On this acyl carrier protein from Streptomycetaceae, the nanobody covers a mostly helical surface where leucine, methionine and phenylalanine side chains lie among acidic residues. All three of its binding loops, CDR1, CDR2 and CDR3, reach the target.

Target sequence: MTENTAVVDTAERARFVDAVRKGLSEVLNKDVSGADEGVRLFDELGLDSSSALELLITIEEILDVQFDAEDLEMTHFETVGSLADFVASEAGA

Starting nanobody: QLQLVESGGGLVQAGGSMRLSCAASRNTGTLTVGWHRQAPGKQRELVAKISKDRTSYADSVKGRFTISRDNTKNTVYLQMNSLKVEDTAVYYCAAYFRLLDVEYWGQGTQVTVSS

In silico complex, binder last:
């Protein structure tokens, strides 16, 4: 049986994307559960520095995972998808 | 809104021990949390910090102070042993999100070490 631990399967990745959407809906106080993965967090959804922190805390609570915010870079905060990929990689590693 | 509340300070004799608590209103396990202190007439200084499993300490407290985290209680601790009069200060808890320059601070708790 060959495993590739660098690849998160489609159902597992969708869980992380949905957690990001749920967290965004909560911190932005509007329903963005249908947001495309390519939607930009700051420029299009109006995230700011303090709501970005609240988002990270909220995602950790939703997923019951722990990741190190010190490993975040601005490229991870570009879109719904890029943040979900970062969270998934930290939770799965 | 993340809020931090310090407790556990007070009066203690030199050579004694004390444990400070920083209770958070939300889970801070993802963030860096630090203890700072400000002695009378001095600038605030970082004493200890914890980032996930990594800890670091000011030289003046190494071997005497221990920072730890209990995520089930949303609390970060500072265990202070072999206390000295020069450890007298207001101790502050802070949580950091460095990428976006966000900081949260508690109100502080007084620690007074008498000889």
């Amino acid at each position: 049986m060959t495993e590739n631990t660098a690849v998160v399967d489609t159902a597992e990745r969708a869980r992380f994307v949905d957690a990001v959407r749920k967290g965004l809906s909560e911190v932005l106080n509007k329903d963005v559960s249908g947001a495309d993965e390519g939607v930009r967090l700051f420029d299009e959804l109006g995230l700011d520095s303090s709501s970005a922190l609240e988002l990270l805390i909220t995602i950790e609570e939703i997923l019951d995972v722990q990741f190190d915010a010190e490993d975040l870079e601005m490229t991870h905060f570009e879109t719904v998808g890029s943040l979900a990929d970062f969270v998934a990689s930290e939770a799965g590693a | 809104q993340l809020q931090l509340v310090e407790s556990g300070g007070g009066l203690v004799q030199a050579g004694g021990s004390m444990r400070l608590s920083c209770a958070a209103s939300r889970n801070t396990g993802t963030l860096t949390v630090g203890w700072h202190r400000q002695a009378p007439g001095k600038q605030r200084e970082l004493v200890a910090k914890i980032s996930k499993d990594r800890t670091s300490y000011a030289d003046s407290v190494k071997g005497r102070f221990t920072i730890s985290r209990d995520n089930t209680k949303n609390t970060v601790y500072l265990q202070m042993n072999s206390l000295k009069v020069e450890d007298t200060a207001v101790y502050y808890c802070a949580a950091y999100f460095r990428l976006l320059d966000v900081e949260y601070w508690g109100q502080g708790t007084q620690v007074t070490v008498s000889s």

Every structure and outcome here is a prediction, with no measured affinity behind it. Numbering runs sequentially along each chain and follows no antibody scheme. Each mutant is made from the current lead, the best nanobody so far.

Problem: The binder's Gly29, in CDR1, only grazes target Glu60. What does G29Y do?

Solution: It comes out ahead in the prediction and becomes the current lead. Tyr29 rests against target Gln66, probably adding contact that glycine cannot offer. Elsewhere, binder Lys52 gains a salt bridge to target Asp68, and binder Leu100 gains a backbone hydrogen bond to target Ser49.

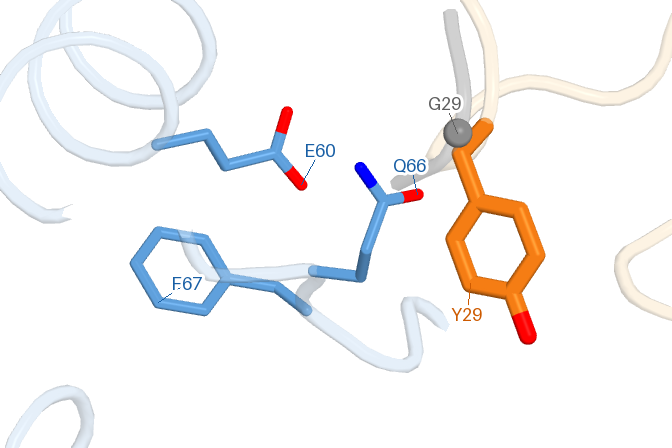
G29Y near Glu60, Gln66 and Phe67, with the old side chain gray, the new one orange and target residues blue. These views use one predicted model apiece and draw its polar contacts as dashes; the text counts only contacts that most of the models share.

Problem: Neighboring Thr28 has no lasting contact with the target. Does T28V matter?

Solution: The prediction is about level, so the current lead stays. Valine finds no steady partner either.

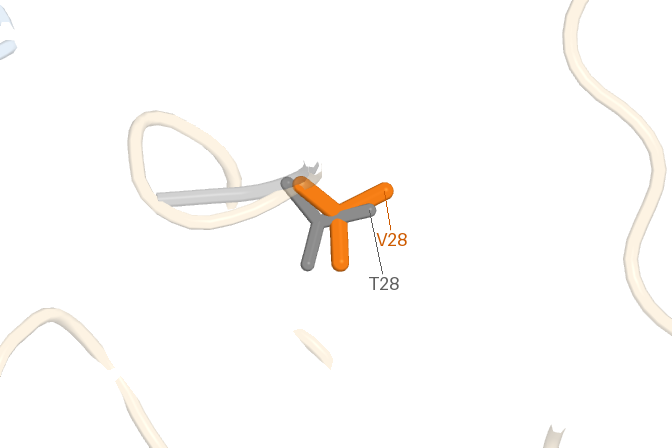
T28V, with no target residue close enough to draw.

Problem: Arg26 in CDR1 forms salt bridges with target Glu54 and Glu61, hydrogen-bonds to Thr58 and lies against Ile57. How does R26L fare?

Solution: This mutant falls far behind. Leucine keeps only the Ile57 contact, suggesting that hydrophobic packing cannot replace arginine's charge and hydrogen bonding on this acidic helix.

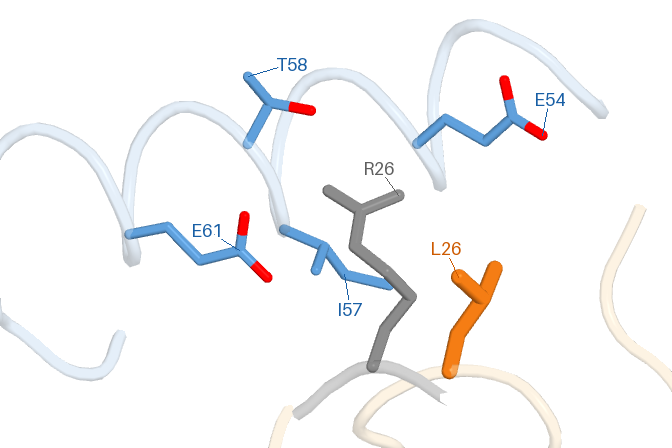
R26L beside target Glu54, Ile57, Thr58 and Glu61.

Problem: Leu100 in CDR3 nestles among target Ser49, Ala52, Leu53, Met74 and Phe77. What happens with L100H?

Solution: The prediction puts it far behind, with no reliable placement of the nanobody. A polar ring probably suits this largely oily pocket poorly.

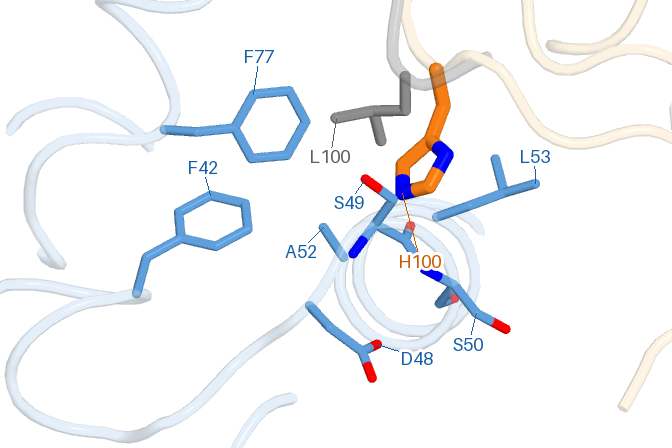
L100H laid onto the earlier pose, near target Ser49, Ala52, Leu53 and Phe77.

Problem: Leu31 in CDR1 touches target Leu53. What about L31Y?

Solution: It comes out far behind. The modelled complex is too uncertain to read contacts from, but tyrosine may be too bulky here.

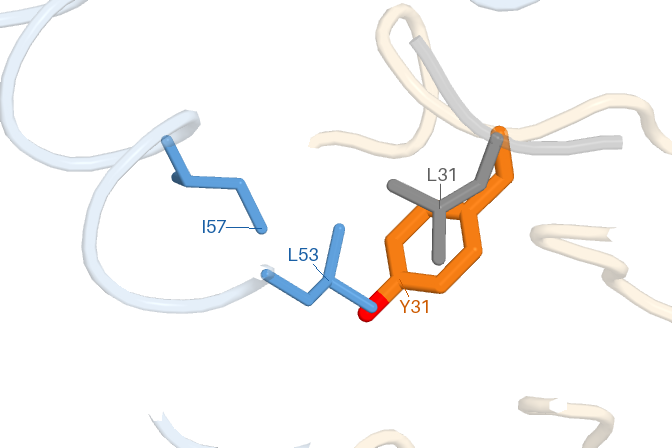
L31Y with target Leu53 and Ile57.

Problem: Binder Tyr29 leans on target Gln66. What does Y29R change?

Solution: The two are roughly tied, and tyrosine stays. Arginine also meets Gln66 and hydrogen-bonds to the backbone of target Val65, so reaching this spot may matter more than having a ring.

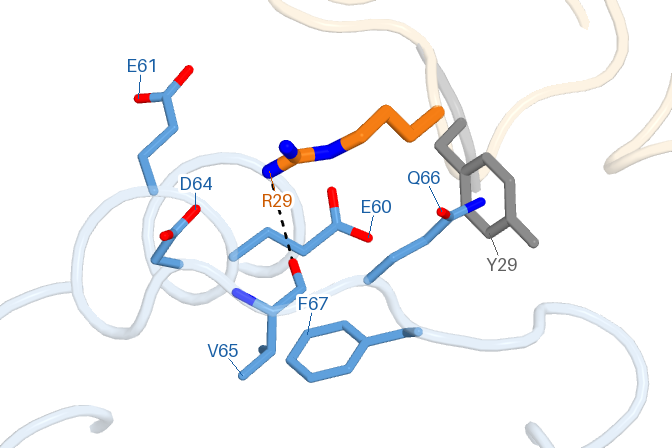
Y29R near target Glu60, Val65 and Gln66.

Problem: Val102 in CDR3 sits against target Ser49 and Leu53. Where does V102Q land?

Solution: It lands behind in the prediction. Glutamine keeps Ser49 but loses Leu53, and the backbone bond from binder Leu100 disappears. A compact nonpolar side chain seems the better partner for the target's leucine.

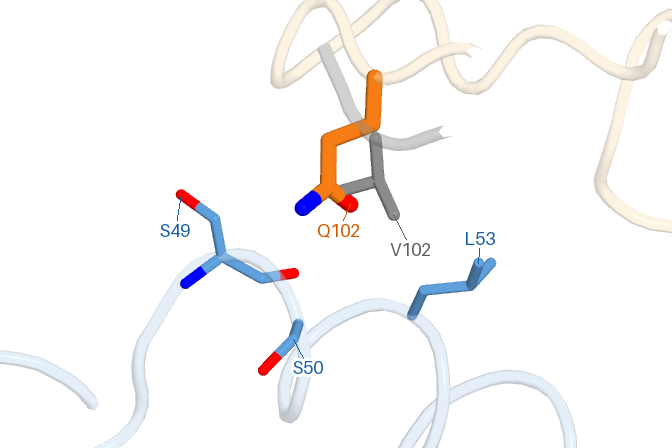
V102Q beside target Ser49, Ser50 and Leu53.

Problem: Neither Thr28 in CDR1 nor Arg98 in CDR3 steadily touches the target in the current lead. What do T28V and R98E do together?

Solution: The pair comes out ahead, and both mutations join the current lead. Neither new residue makes a steady contact, so contacts do not explain the gain. T28V alone was neutral, which points to R98E or to the combination.

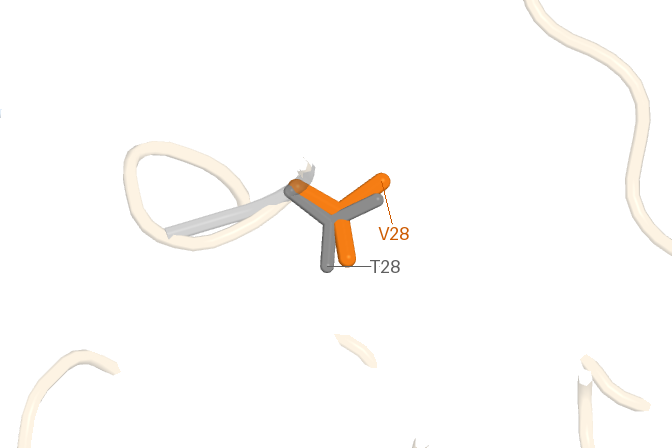
T28V, with no target residue within drawing range.

Problem: Leu99 in CDR3 lies across target Leu72, Glu73, Met74 and Phe77. How does L99N compare?

Solution: It drops behind the current lead. Asparagine hydrogen-bonds to the backbone of target Glu70 and Leu72, but the nanobody shifts and its Lys52 loses the bridge to target Asp68. The new bonds apparently do not repay the lost hydrophobic contact.

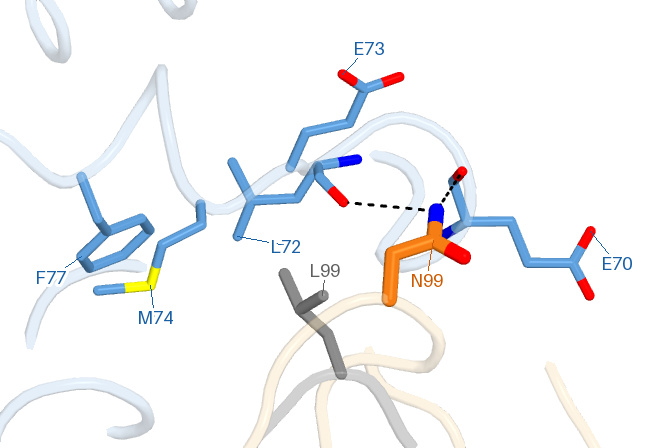
L99N with target Glu70, Leu72, Glu73, Met74 and Phe77.

Problem: In CDR3, Phe97 touches target Leu53, Leu56 and Leu72, while Leu100 meets target Ser49, Ala52, Leu53 and Met74. What follows from F97G with L100E?

Solution: The mutant is far behind, and no dependable binding position emerges. Removing a ring and putting a charge into a nonpolar pocket could each be costly, and their effects cannot be separated here.

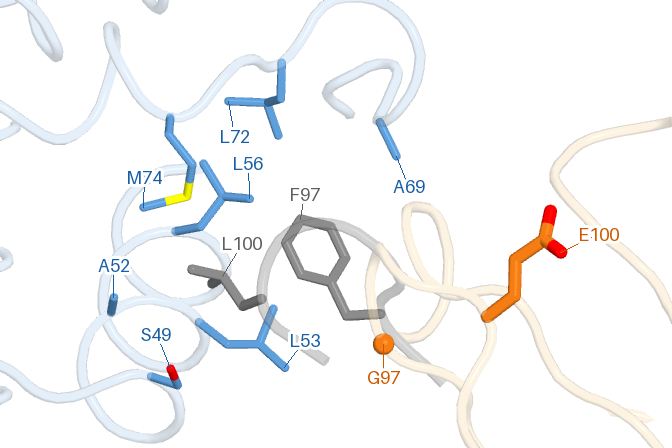
F97G and L100E laid onto the earlier pose, near target Ala52, Leu53, Leu56, Leu72 and Met74.

Problem: Binder Arg26 engages target Glu54, Ile57, Thr58 and Glu61. What is the effect of R26Y?

Solution: Tyrosine comes out far behind in the prediction. It lies against Ile57 and Glu61 without the salt bridges or the Thr58 bond. As with leucine, losing the positive charge is a likely cause.

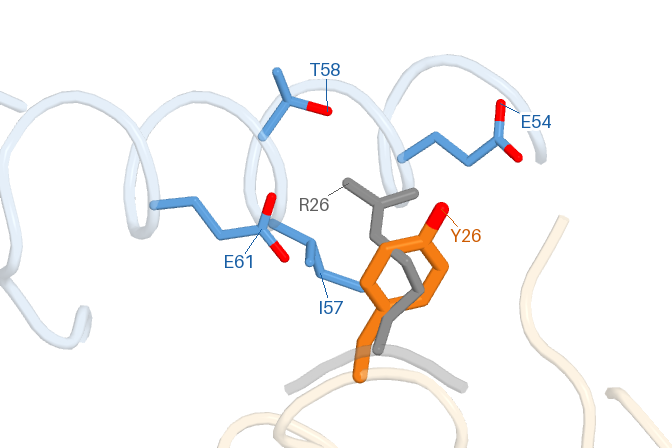
R26Y beside target Glu54, Ile57, Thr58 and Glu61.

Problem: In CDR1, Asn27 skims the target, while Thr30 hydrogen-bonds to target Glu60 and the Phe67 backbone and touches Ala69. How do N27V and T30Y fare?

Solution: Together they fall far behind. Val27 only brushes target Ile57, and Tyr30 trades the hydrogen bonds for packing against target Leu53, Glu60 and Ala69. The ring may be too large, or the loop may need its asparagine.

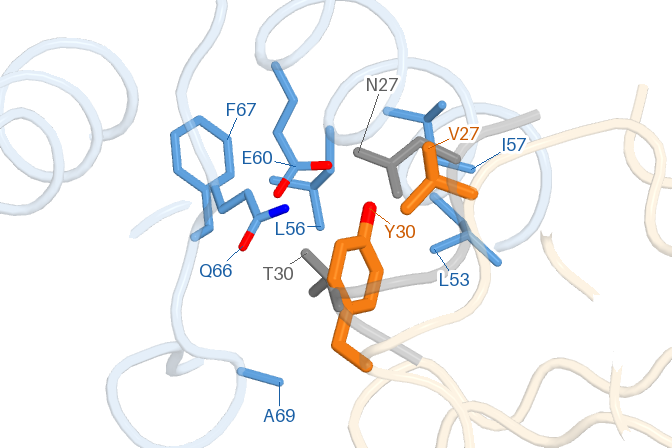
N27V and T30Y near target Leu53, Ile57, Glu60 and Ala69.

Problem: Binder Thr30 still bonds to target Glu60 and Phe67 and touches Ala69. What does T30L do?

Solution: It comes out ahead in the prediction and is carried forward. Leucine gives up the hydrogen bonds and settles against target Leu56, Phe67 and Ala69. Burying this nonpolar patch probably outweighs bonds that water could also supply.

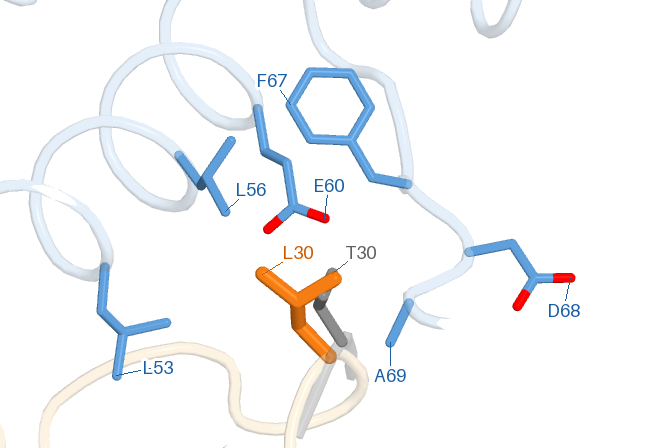
T30L among target Leu56, Glu60, Phe67 and Ala69.

Problem: Binder Leu31 touches target Leu53, and Lys52 in CDR2 forms salt bridges with target Asp68 and Glu70. What about L31I plus K52L?

Solution: The prediction leaves this mutant far behind. Ile31 still meets Leu53, whereas Leu52 hardly reaches Asp68. The lost bridges are the obvious suspect, though isoleucine's shape may contribute.

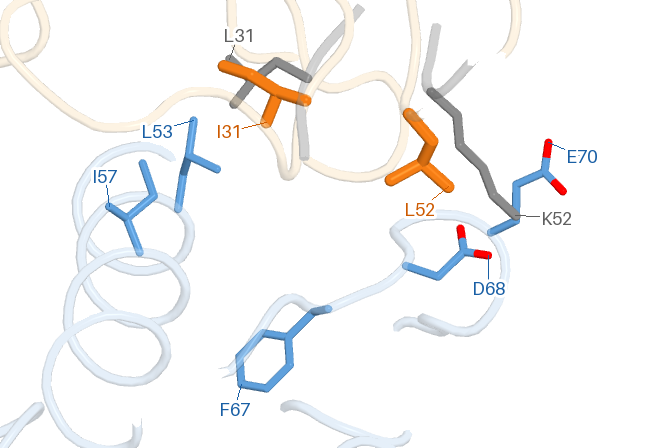
L31I and K52L with target Leu53, Asp68 and Glu70.

Problem: Arg54 in CDR2 makes a salt bridge with target Glu70. Does R54K make a difference?

Solution: It comes out about even, and arginine stays. Lysine holds no steady contact, which suggests that the bridge adds little.

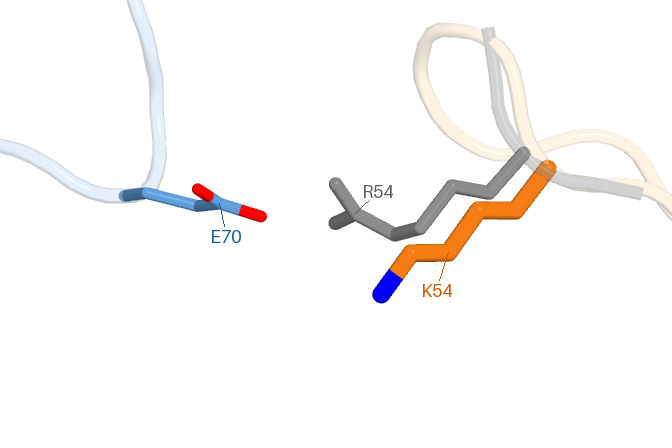
R54K near target Glu70.

Problem: With binder Leu31 resting on target Leu53, how does L31V do?

Solution: Valine comes out behind. It still touches Leu53, but binder Val102 no longer does. Taken with the tyrosine result, this suggests a site sized for leucine.

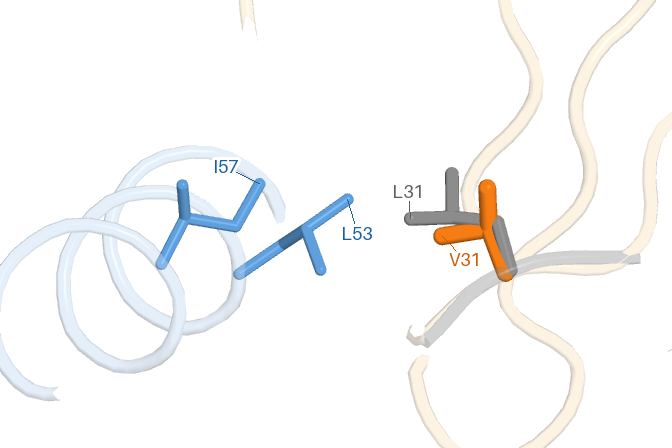
L31V with target Leu53 and Ile57.

Problem: Binder Arg54 pairs with target Glu70. What happens with R54L?

Solution: The prediction is essentially unchanged, and the current lead stands. Leucine makes no lasting contact, so even the charge here appears dispensable.

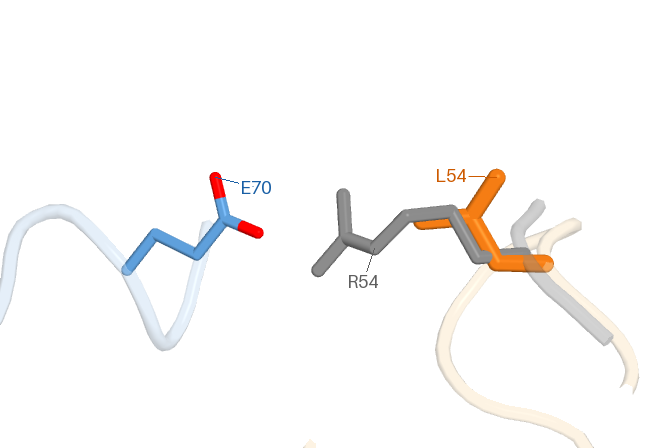
R54L near target Glu70.

Problem: Binder Leu100 occupies the pocket lined by target Ala52, Leu53, Met74 and Phe77. Where does L100G land?

Solution: It lands far behind, without a trustworthy docking arrangement. Glycine presumably leaves the pocket empty and loosens the loop.

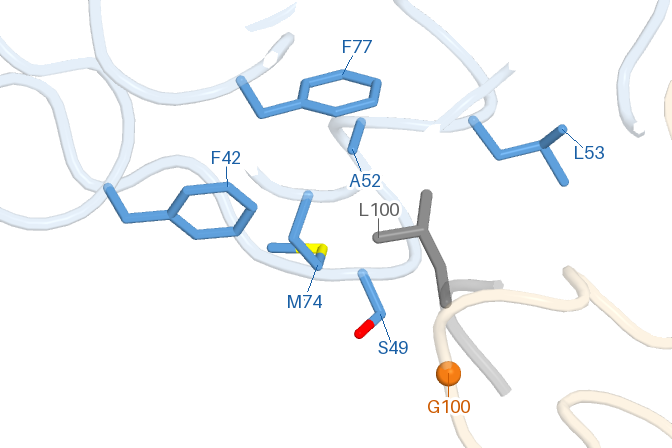
L100G laid onto the earlier pose, near target Ala52, Leu53, Met74 and Phe77.

Problem: Binder Asn27 grazes target Ile57 and Gln66, while binder Leu100 fills its pocket and bonds to target Ser49. What do N27L and L100Y bring?

Solution: They come out far behind in the prediction. Leu27 makes only glancing contact. Tyr100 stays in the pocket and reaches target Phe42, but loses the backbone bond to Ser49. Its bulk may displace the loop, although neither mutation is tested alone.

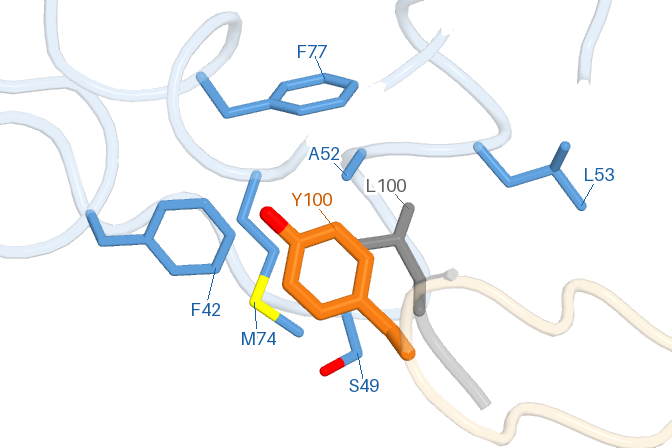
L100Y among target Phe42, Ser49, Ala52, Met74 and Phe77.

The best design overall carries T28V, G29Y, T30L and R98E. It comes out far ahead of the starting nanobody in the prediction, with a confidently modelled interface.

Final nanobody: QLQLVESGGGLVQAGGSMRLSCAASRNVYLLTVGWHRQAPGKQRELVAKISKDRTSYADSVKGRFTISRDNTKNTVYLQMNSLKVEDTAVYYCAAYFELLDVEYWGQGTQVTVSS

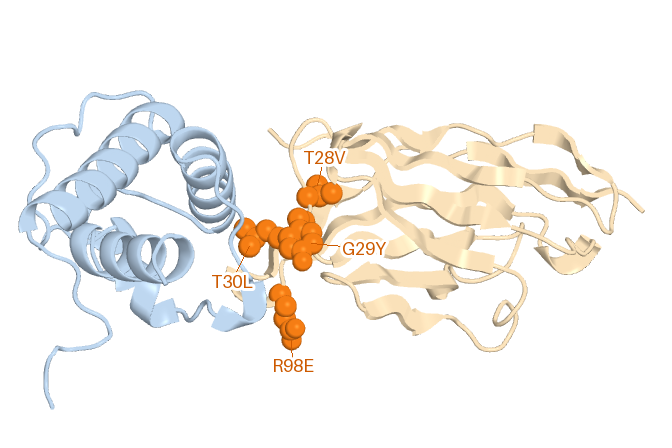
The final complex, with the target pale blue, the binder pale orange and side chains changed from the start as orange spheres.

Against this target, the predictions favor a closely fitted hydrophobic center flanked by positive charges. Binder Phe97, Leu99, Leu100 and Val102, together with Leu30 and Leu31, cover the nonpolar surface around target Leu53, Leu56, Phe67 and Met74. Leucine is the preferred residue among those tried at binder positions 30, 31, 99 and 100.

At the acidic rim, they favor binder Arg26 facing target Glu61, and probably binder Lys52 facing target Asp68 and Glu70. Binder position 29 benefits from a side chain that reaches target Gln66, positions 28 and 54 tolerate change, and position 98 does well with glutamate alongside Val28. The changes to avoid are removing the charge at binder position 26, putting polar side chains at 99, 100 or 102, and shrinking or enlarging the leucines at 31 and 100.